Fitting a helical minibinder to an ester cyclase

How does a helix grip a surface that is both greasy and charged? The site considered here, on an ester cyclase from Natrialbaceae, is built largely of strands, with methionines and other nonpolar residues lying among acidic side chains. A binder has to cover the first kind without stranding the second away from water.

The target sequence: MSEATTQDAERLLERYDELWSGDHSKLDVVAESISFYSPLDEVHGRDALEEFLHEQESAFPDGTVETDAALVGDEMIMHEFTWTGTHEAAFDGVEPTGRTVEVAGMATLTVNDGRIVEDRTYFDSEALLAQLGATE

The starting design, a 93-residue minibinder: SKDKIKEILDKAIELLERAIKENPDSEKLKDLLKGLKDLRDDDPDSPKTIKDIIKYLAKVIGTVIAIFSKDPGSKEERIIILAGLALLIRKAQ

Folding the sequences together gives this model.
């Protein structure tokens, strides 16, 4: 991976983190064909992803993502992140709790033509639900 | 495909042992290691699915990130461990 190509990937990742922190002006970092997978959700298409982001932002208006470390490969970025947010509206069937939660996770991002075409996100969904007080 | 699942779990165990070497006092990492070994050695009559294994590996990823955020150790080793775990999840799917 050339140094210029690594810098392009780091810039793409920075814009992607901004998108997930509520800046929809960065929506063009994903392809129209984007597929997003997480332990709780599966979303296909740029329009569907933006709708999903609006719903998540309604539930966690202060939601922010920070990348803690990244590994850049051929047409792939792997990054570990910390997401934080305060639960203010229903999301994934959980009524608002008013609690601030922190999710440590990682994602593998497949990149094509300078845009993200696939995001596979991994985190401990049981730990998230426990922080929200939703687990039995 | 039980040989493939066992191979995935063997490699996940190896990666988690590397994480424990970087943070040897973590009871959470040791508990996760025990859980991986239990999954690998599970009775054939157990109702464990690929989905259960993927969910457990995602839990390992999140826990490693959380622990290393508080006691960072080597960033390079952390990324190698996490990238390896993520690739194993993809292989399981």
């Amino acid at each position: 991976m050339s140094e210029a190509t690594t810098q392009d990937a780091e810039r793409l990742l920075e814009r992607y983190d901004e998108l997930w922190s509520g800046d929809h002006s960065k929506l063009d970092v994903v392809a129209e064909s984007i597929s997003f997978y997480s332990p709780l959700d599966e979303v296909h298409g740029r329009d569907a992803l933006e709708e999903f982001l609006h719903e998540q932002e309604s539930a966690f208006p202060d939601g922010t993502v920070e990348t803690d470390a990244a590994l850049v490969g051929d047409e792939m970025i792997m990054h570990e992140f910390t997401w934080t947010g305060t639960h203010e509206a229903a999301f994934d069937g959980v009524e608002p709790t008013g609690r601030t939660v922190e999710v440590a996770g990682m994602a593998t991002l497949t990149v094509n033509d300078g845009r993200i075409v696939e995001d596979r996100t991994y985190f401990d969904s049981e730990a998230l639900l426990a922080q929200l007080g939703a687990t039995e | 495909s039980k040989d493939k699942i066992k191979e995935i779990l063997d490699k996940a165990i190896e990666l988690l042992e590397r994480a424990i070497k970087e943070n040897p006092d973590s009871e959470k990492l040791k508990d996760l290691l025990k859980g991986l070994k239990d999954l690998r050695d599970d009775d054939p009559d157990s109702p464990k699915t690929i989905k259960d294994i993927i969910k457990y590996l995602a839990k390992v990823i999140g826990t490693v990130i959380a622990i290393f955020s508080k006691d960072p150790g080597s960033k390079e080793e952390r990324i190698i461990i996490l990238a390896g775990l993520a690739l194993l999840i993809r292989k399981a799917q």

All structures and binding outcomes here came from a prediction model, not from measurement. Each variant was built on the best design so far, the incumbent, and compared with it. Changes always refer to the binder. The first incumbent was the starting design, which had no reliably predicted position on the target.

Ala58→Met/Arg78→Leu/Leu87→Ile/Gln93→Met was judged likely to be detrimental to binding. It added nonpolar surface to helix 3, helix 4 and the tail, but produced no dependable pose whose contacts could explain the result.

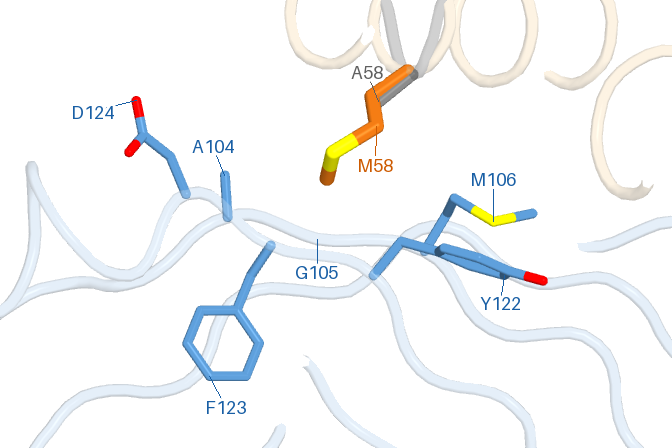
Ala58→Met near target Met106 and Tyr122, with the old binder laid onto the new pose; old side chains are gray, new ones orange and target residues blue. The close-ups each come from a single predicted structure, whose polar contacts are dashed; only those that persist from model to model count as bonds in the text.

Our model estimated that Ile61→Glu/Ile65→Glu/Leu82→Ile/Arg90→Ala diminished binding. The placement stayed uncertain. Adding two carboxylates to helix 3 and removing a positive charge from helix 4 may have been a poor match for an acidic target.

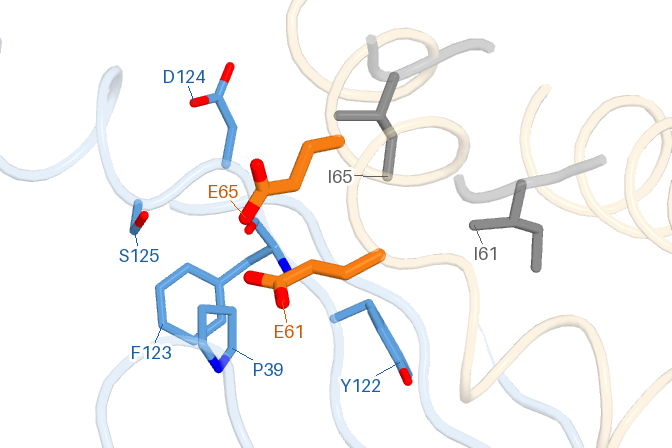
Ile61→Glu and Ile65→Glu near target Tyr122 and Asp124, with the old binder overlaid.

With Ala58→Arg/Lys59→Met/Ile61→Val/Leu82→Asn, the complex was predicted to be less stable. The variant relocated a positive charge on helix 3 and gave up nonpolar bulk at 61 and 82, without settling on the target.

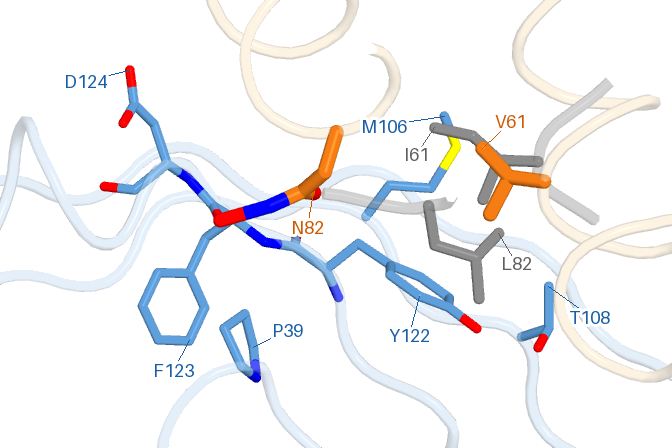
Leu82→Asn and Ile61→Val near target Met106 and Tyr122, with the old binder overlaid.

The Lys59→Arg/Thr63→Asp/Arg78→Asp/Ile79→Trp combination hurt predicted binding. Two new acids and a bulky indole were all possible liabilities, but no trustworthy pose emerged to distinguish them.

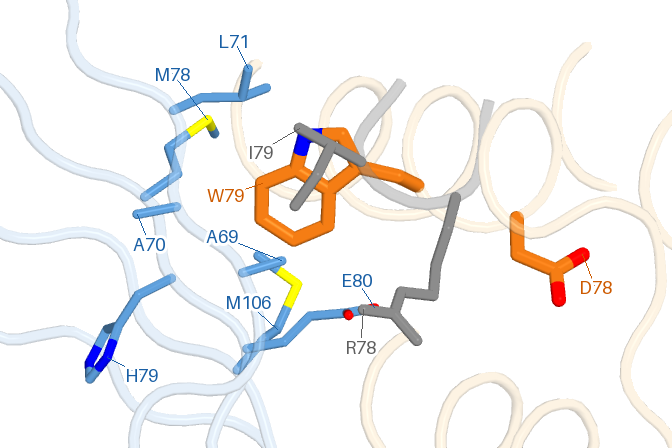
Ile79→Trp and Arg78→Asp near target Leu71, Met78 and Glu80.

The computed affinity with Lys55→Asn/Ile61→Asn trailed the incumbent's. Asparagine is a weak helix former, so two copies may have unsettled helix 3, though the binder again had no firm placement.

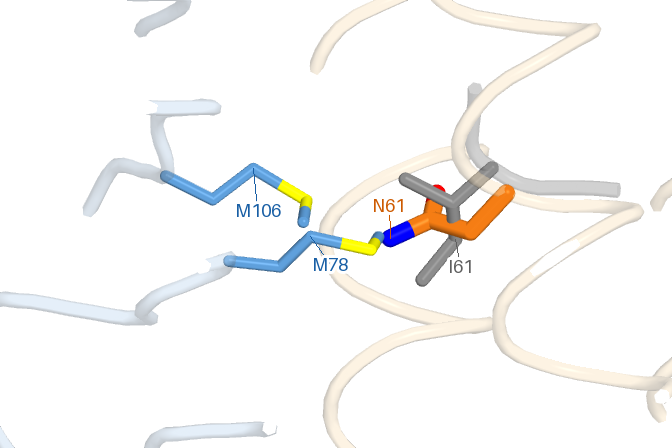
Ile61→Asn near target Met78 and Met106, with the old binder overlaid.

For Gly62→Met/Ala66→Tyr, the computed outcome was roughly flat. Contacts did appear from helix 3: Met62 lay against target Pro39 and Phe123, and Tyr66 grazed target Asp124. They brought no clear advantage, and the starting design stayed.

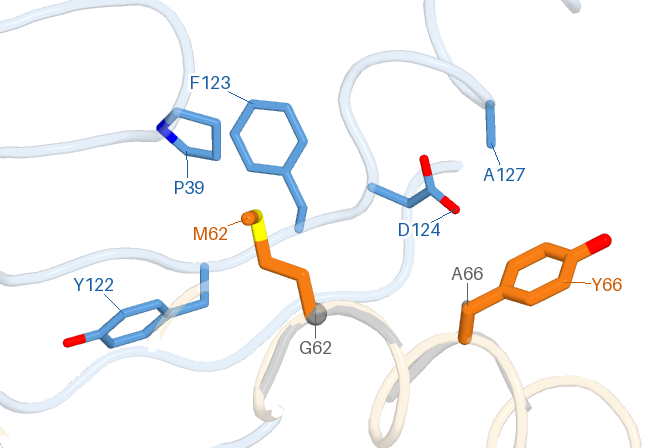
Gly62→Met and Ala66→Tyr near target Pro39, Phe123 and Asp124, with the old binder overlaid.

Ala58→Trp alone was predicted to be detrimental. Swapping a methyl group for a large aromatic ring on helix 3 did not anchor the binder.

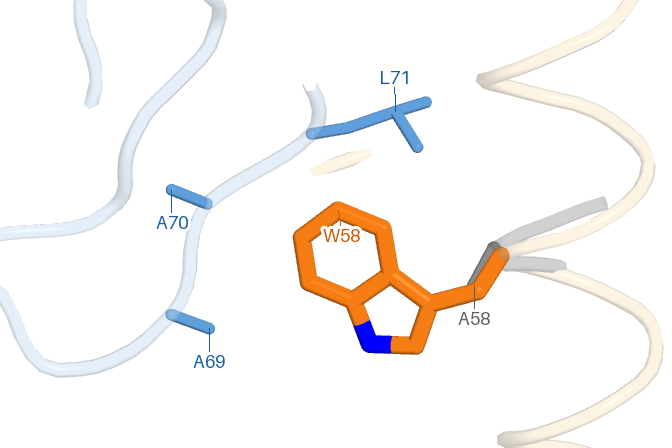
Ala58→Trp near target Ala69 and Leu71, with the old binder overlaid.

The model estimated that Ile89→Trp weakened binding. This put the same ring late in helix 4, and left no credible interface to interpret.

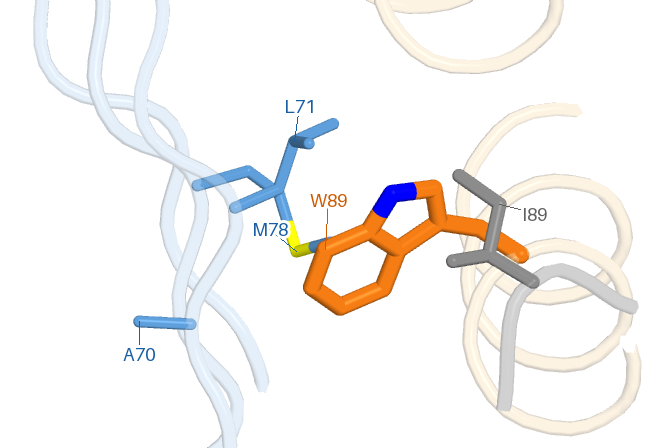
Ile89→Trp near target Leu71 and Met78, with the old binder overlaid.

Given Ala58→Leu/Gly62→Ile/Leu82→Lys/Arg90→Phe, the complex was expected to be less stable. Helix 3 grew greasier while the charge on helix 4 moved, and the docking remained unresolved.

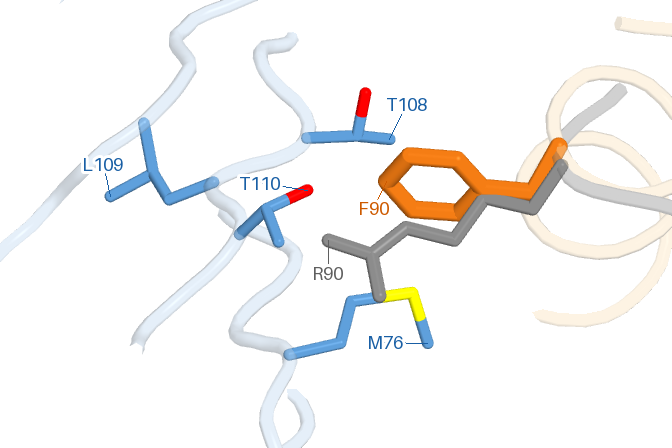
Arg90→Phe near target Met76 and Thr110, with the old binder overlaid.

Lys55→Asn/Lys59→Gln/Ile61→Leu/Ile65→His hurt binding in the prediction. Helix 3 lost two positive charges that might have complemented the target's acids, but without a reliable pose that was only a guess.

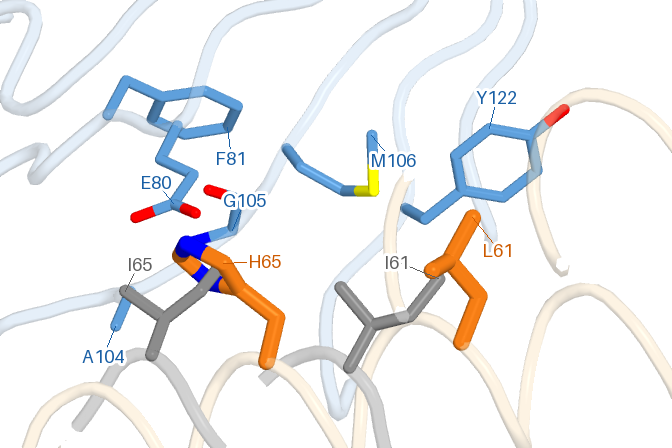
Ile65→His and Ile61→Leu near target Glu80, Met106 and Tyr122.

The predicted affinity conferred by Ile79→Leu far exceeded the incumbent's. The binder now took up a defined position, with Leu79 on helix 4 nestled against target Ala69, Leu71, Met78 and Glu80. Leucine and isoleucine are isomers, so the difference was shape: leucine branches one carbon farther from the backbone and sits more comfortably in a helix. That plausibly let it fit this largely nonpolar patch. The variant became the incumbent.

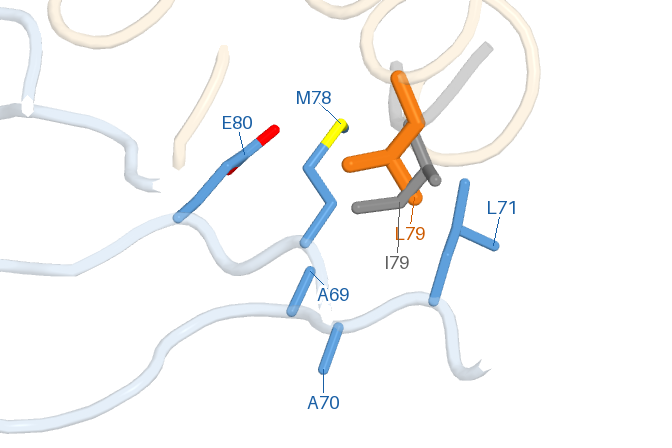
Ile79→Leu near target Ala69, Leu71, Met78 and Glu80.

For Lys28→Arg/Ile65→Val, the computed outcome was strongly positive. On helix 3, Ile65 had rested on target Ala104, Gly105 and Met106; Val65 kept the first two and touched Glu80 instead of Met106. Binder Ser69 also gained contact with target Asp68. Alanine and glycine leave the target's backbone exposed, and a shorter side chain may have let the helix approach it more closely. Position 28, on helix 2, made no lasting contact before or after, although its contribution could not be separated. Both changes were carried forward.

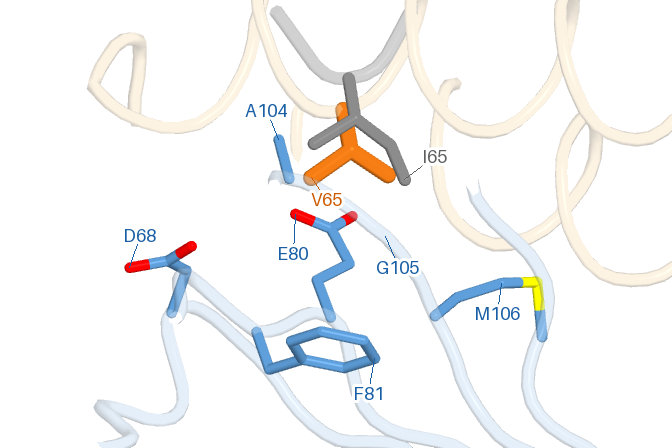
Ile65→Val near target Glu80, Ala104, Gly105 and Met106.

Leu82→Tyr looked about neutral for predicted binding. On helix 4, Leu82 had touched target Glu80 and Met106, whereas Tyr82 lay on Met78 and Glu80 and hydrogen-bonded to the latter. The pose shifted too. Binder Arg28 gained a salt bridge to target Asp124, Val65 moved from Glu80 to Met106, and Leu79 reached Leu71. Meanwhile binder Lys55 lost its bridge to target Glu126, and Lys59 left Asp124. Gains and losses apparently cancelled, and the incumbent stayed.

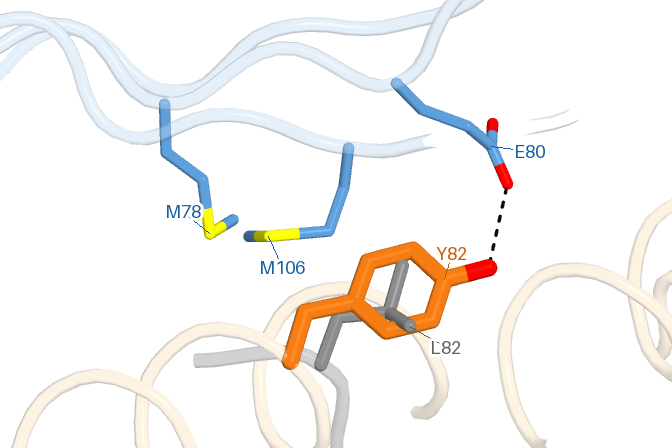
Leu82→Tyr near target Met78, Glu80 and Met106.

Our model estimated that Lys55→Thr/Val65→Ala/Ser69→Leu/Leu79→Tyr sharply diminished binding. The defined pose vanished. All four old residues had touched the target: Lys55 paired with Glu126, Val65 covered Ala104 and Gly105, Ser69 met Asp68, and Leu79 lay on Met78 and Glu80. Tyrosine may have been too bulky at 79, as tryptophan may have been earlier, but neither was tested alone.

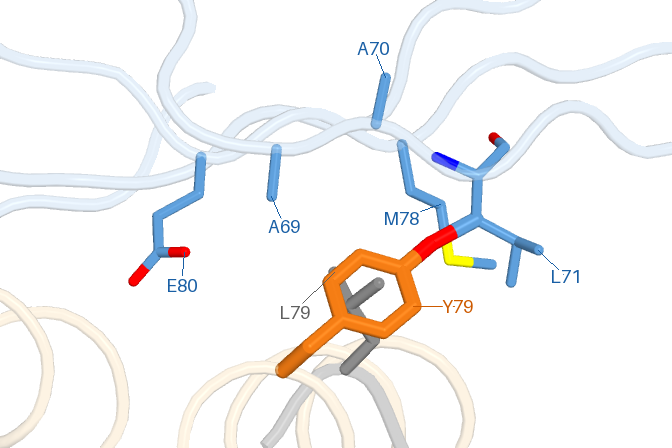
Leu79→Tyr near target Leu71, Met78 and Glu80.

With Lys59→Leu/Arg78→Lys, the complex was predicted to be far less stable. Binder Lys59 had touched target Asp124, and Arg78 had both leaned on target Glu80 and formed a salt bridge with it. Neither replacement held a contact. The binder shifted, losing the Lys55 bridge and Val65's hold on Glu80 and Ala104, and new contacts from Arg28, Leu79 and Arg90 did not compensate. Lysine keeps arginine's charge but lacks the flat guanidinium group that can grip both oxygens of a carboxylate. That could have mattered, as could the charge removed at 59.

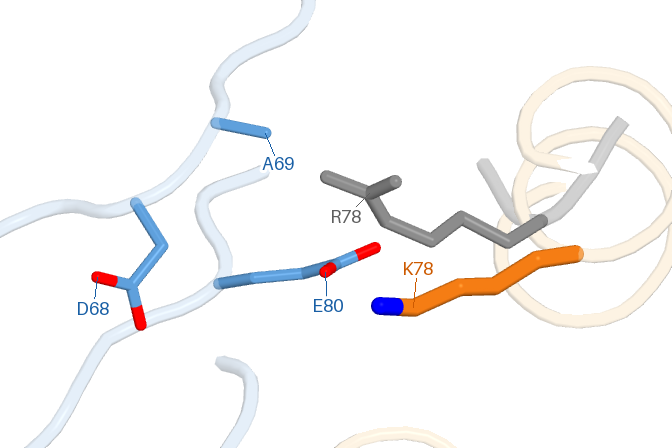
Arg78→Lys near target Asp68, Ala69 and Glu80.

The Lys55→His/Val65→Tyr/Lys75→Met/Arg78→Glu combination badly hurt predicted binding. No convincing pose survived. The changes removed the salt bridges to target Glu126 and Glu80, along with the lysine that had rested on target Ala69. Glu78 would likely have repelled target Glu80, and Tyr65 may have crowded the flat patch that valine had covered.

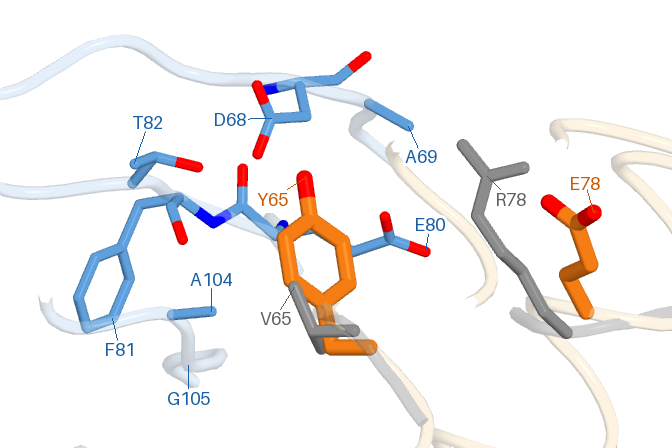
Val65→Tyr and Arg78→Glu near target Glu80, Ala104 and Gly105, with the variant laid onto the earlier design's pose.

The modelled affinity with Glu22→Asn/Ile61→Leu/Thr63→Val/Leu82→Tyr exceeded the incumbent's. Tyr82 kept leucine's contacts with target Glu80 and Met106, and added Met78 and a hydrogen bond to Glu80. Leu61 covered target Met106 and Tyr122 as isoleucine had. Val63 brushed target Asp124, where threonine had made no steady contact, and position 22 on helix 1 stayed out of the interface. As the pose shifted, binder Arg28 bridged to both Asp124 and Glu126, and Val65 traded Glu80 for Met106. The Lys55 bridge and Lys59's contact with Asp124 were lost.

Since Tyr82 alone had been neutral, the gain presumably needed one or more of its companions, perhaps to seat the ring against both methionines. All four changes passed into the new incumbent.

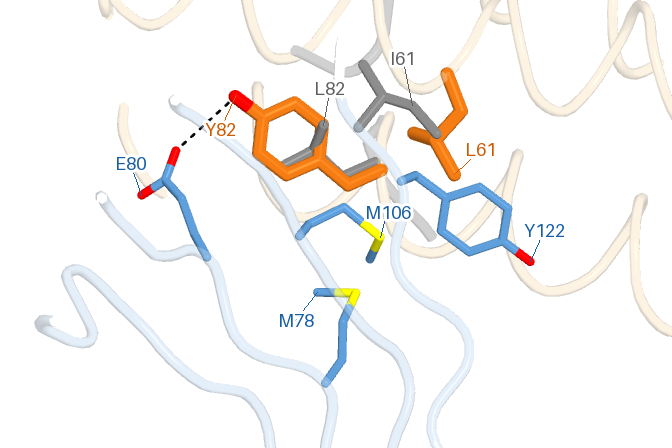
Leu82→Tyr and Ile61→Leu near target Met78, Glu80, Met106 and Tyr122.

For Arg90→Ala, the computed outcome was essentially flat. Arg90, late in helix 4, had lain on target Met76 and formed a salt bridge with Glu118, but it also sat close to the target's positive Arg120. Alanine touched none of them. Relief from repulsion may have offset the lost attraction, and the incumbent kept its arginine.

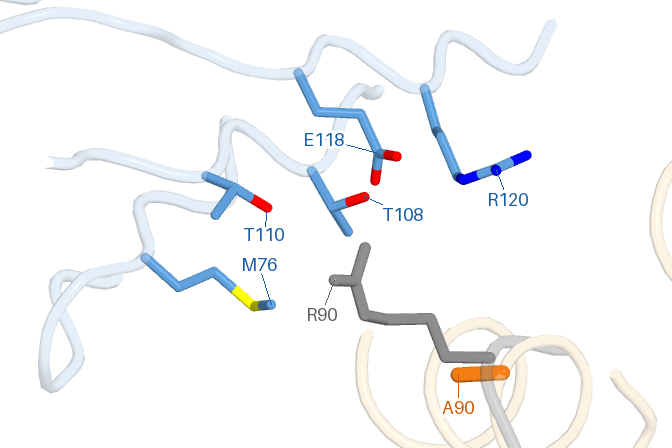
Arg90→Ala near target Met76, Glu118 and Arg120.

The best design overall therefore carried Glu22→Asn/Lys28→Arg/Ile61→Leu/Thr63→Val/Ile65→Val/Ile79→Leu/Leu82→Tyr. It was predicted to bind far better than the start, with a confidently modelled interface.

Its sequence: SKDKIKEILDKAIELLERAIKNNPDSERLKDLLKGLKDLRDDDPDSPKTIKDIIKYLAKVLGVVVAIFSKDPGSKEERLIIYAGLALLIRKAQ

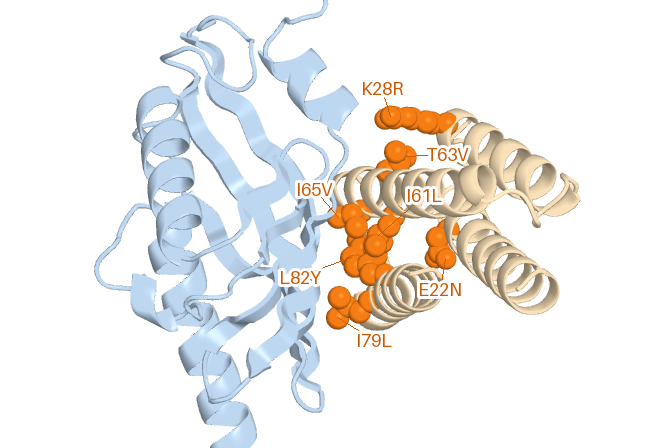
The final complex, with the target pale blue, the binder pale orange and side chains that differ from the start as orange spheres.

Against this target, the predictions favored a closely fitted nonpolar center on helices 3 and 4. The clearest evidence was for leucine at binder position 79, over target Ala69, Leu71 and Met78. The best design also had a compact valine at 65 over Ala104, Gly105 and Met106, and a leucine at 61 over Met106 and Tyr122, supported by Ala58, Ala83 and Ile89. Tyrosine at 82 could cover methionines while hydrogen-bonding to Glu80, but improved the prediction only alongside other changes.

Around that center, the predictions favored positive charges facing the target's acids: binder Arg78 at Glu80, Arg28 at Asp124 and Glu126, and Lys59 at Glu126. Arg90, caught between opposite charges, appeared dispensable. They disfavored tryptophan at 58 or 89 in the starting design, and combinations that put aromatic rings at 65 or 79, put acids at 61, 65 or 78, or replaced Arg78 and Lys59 together.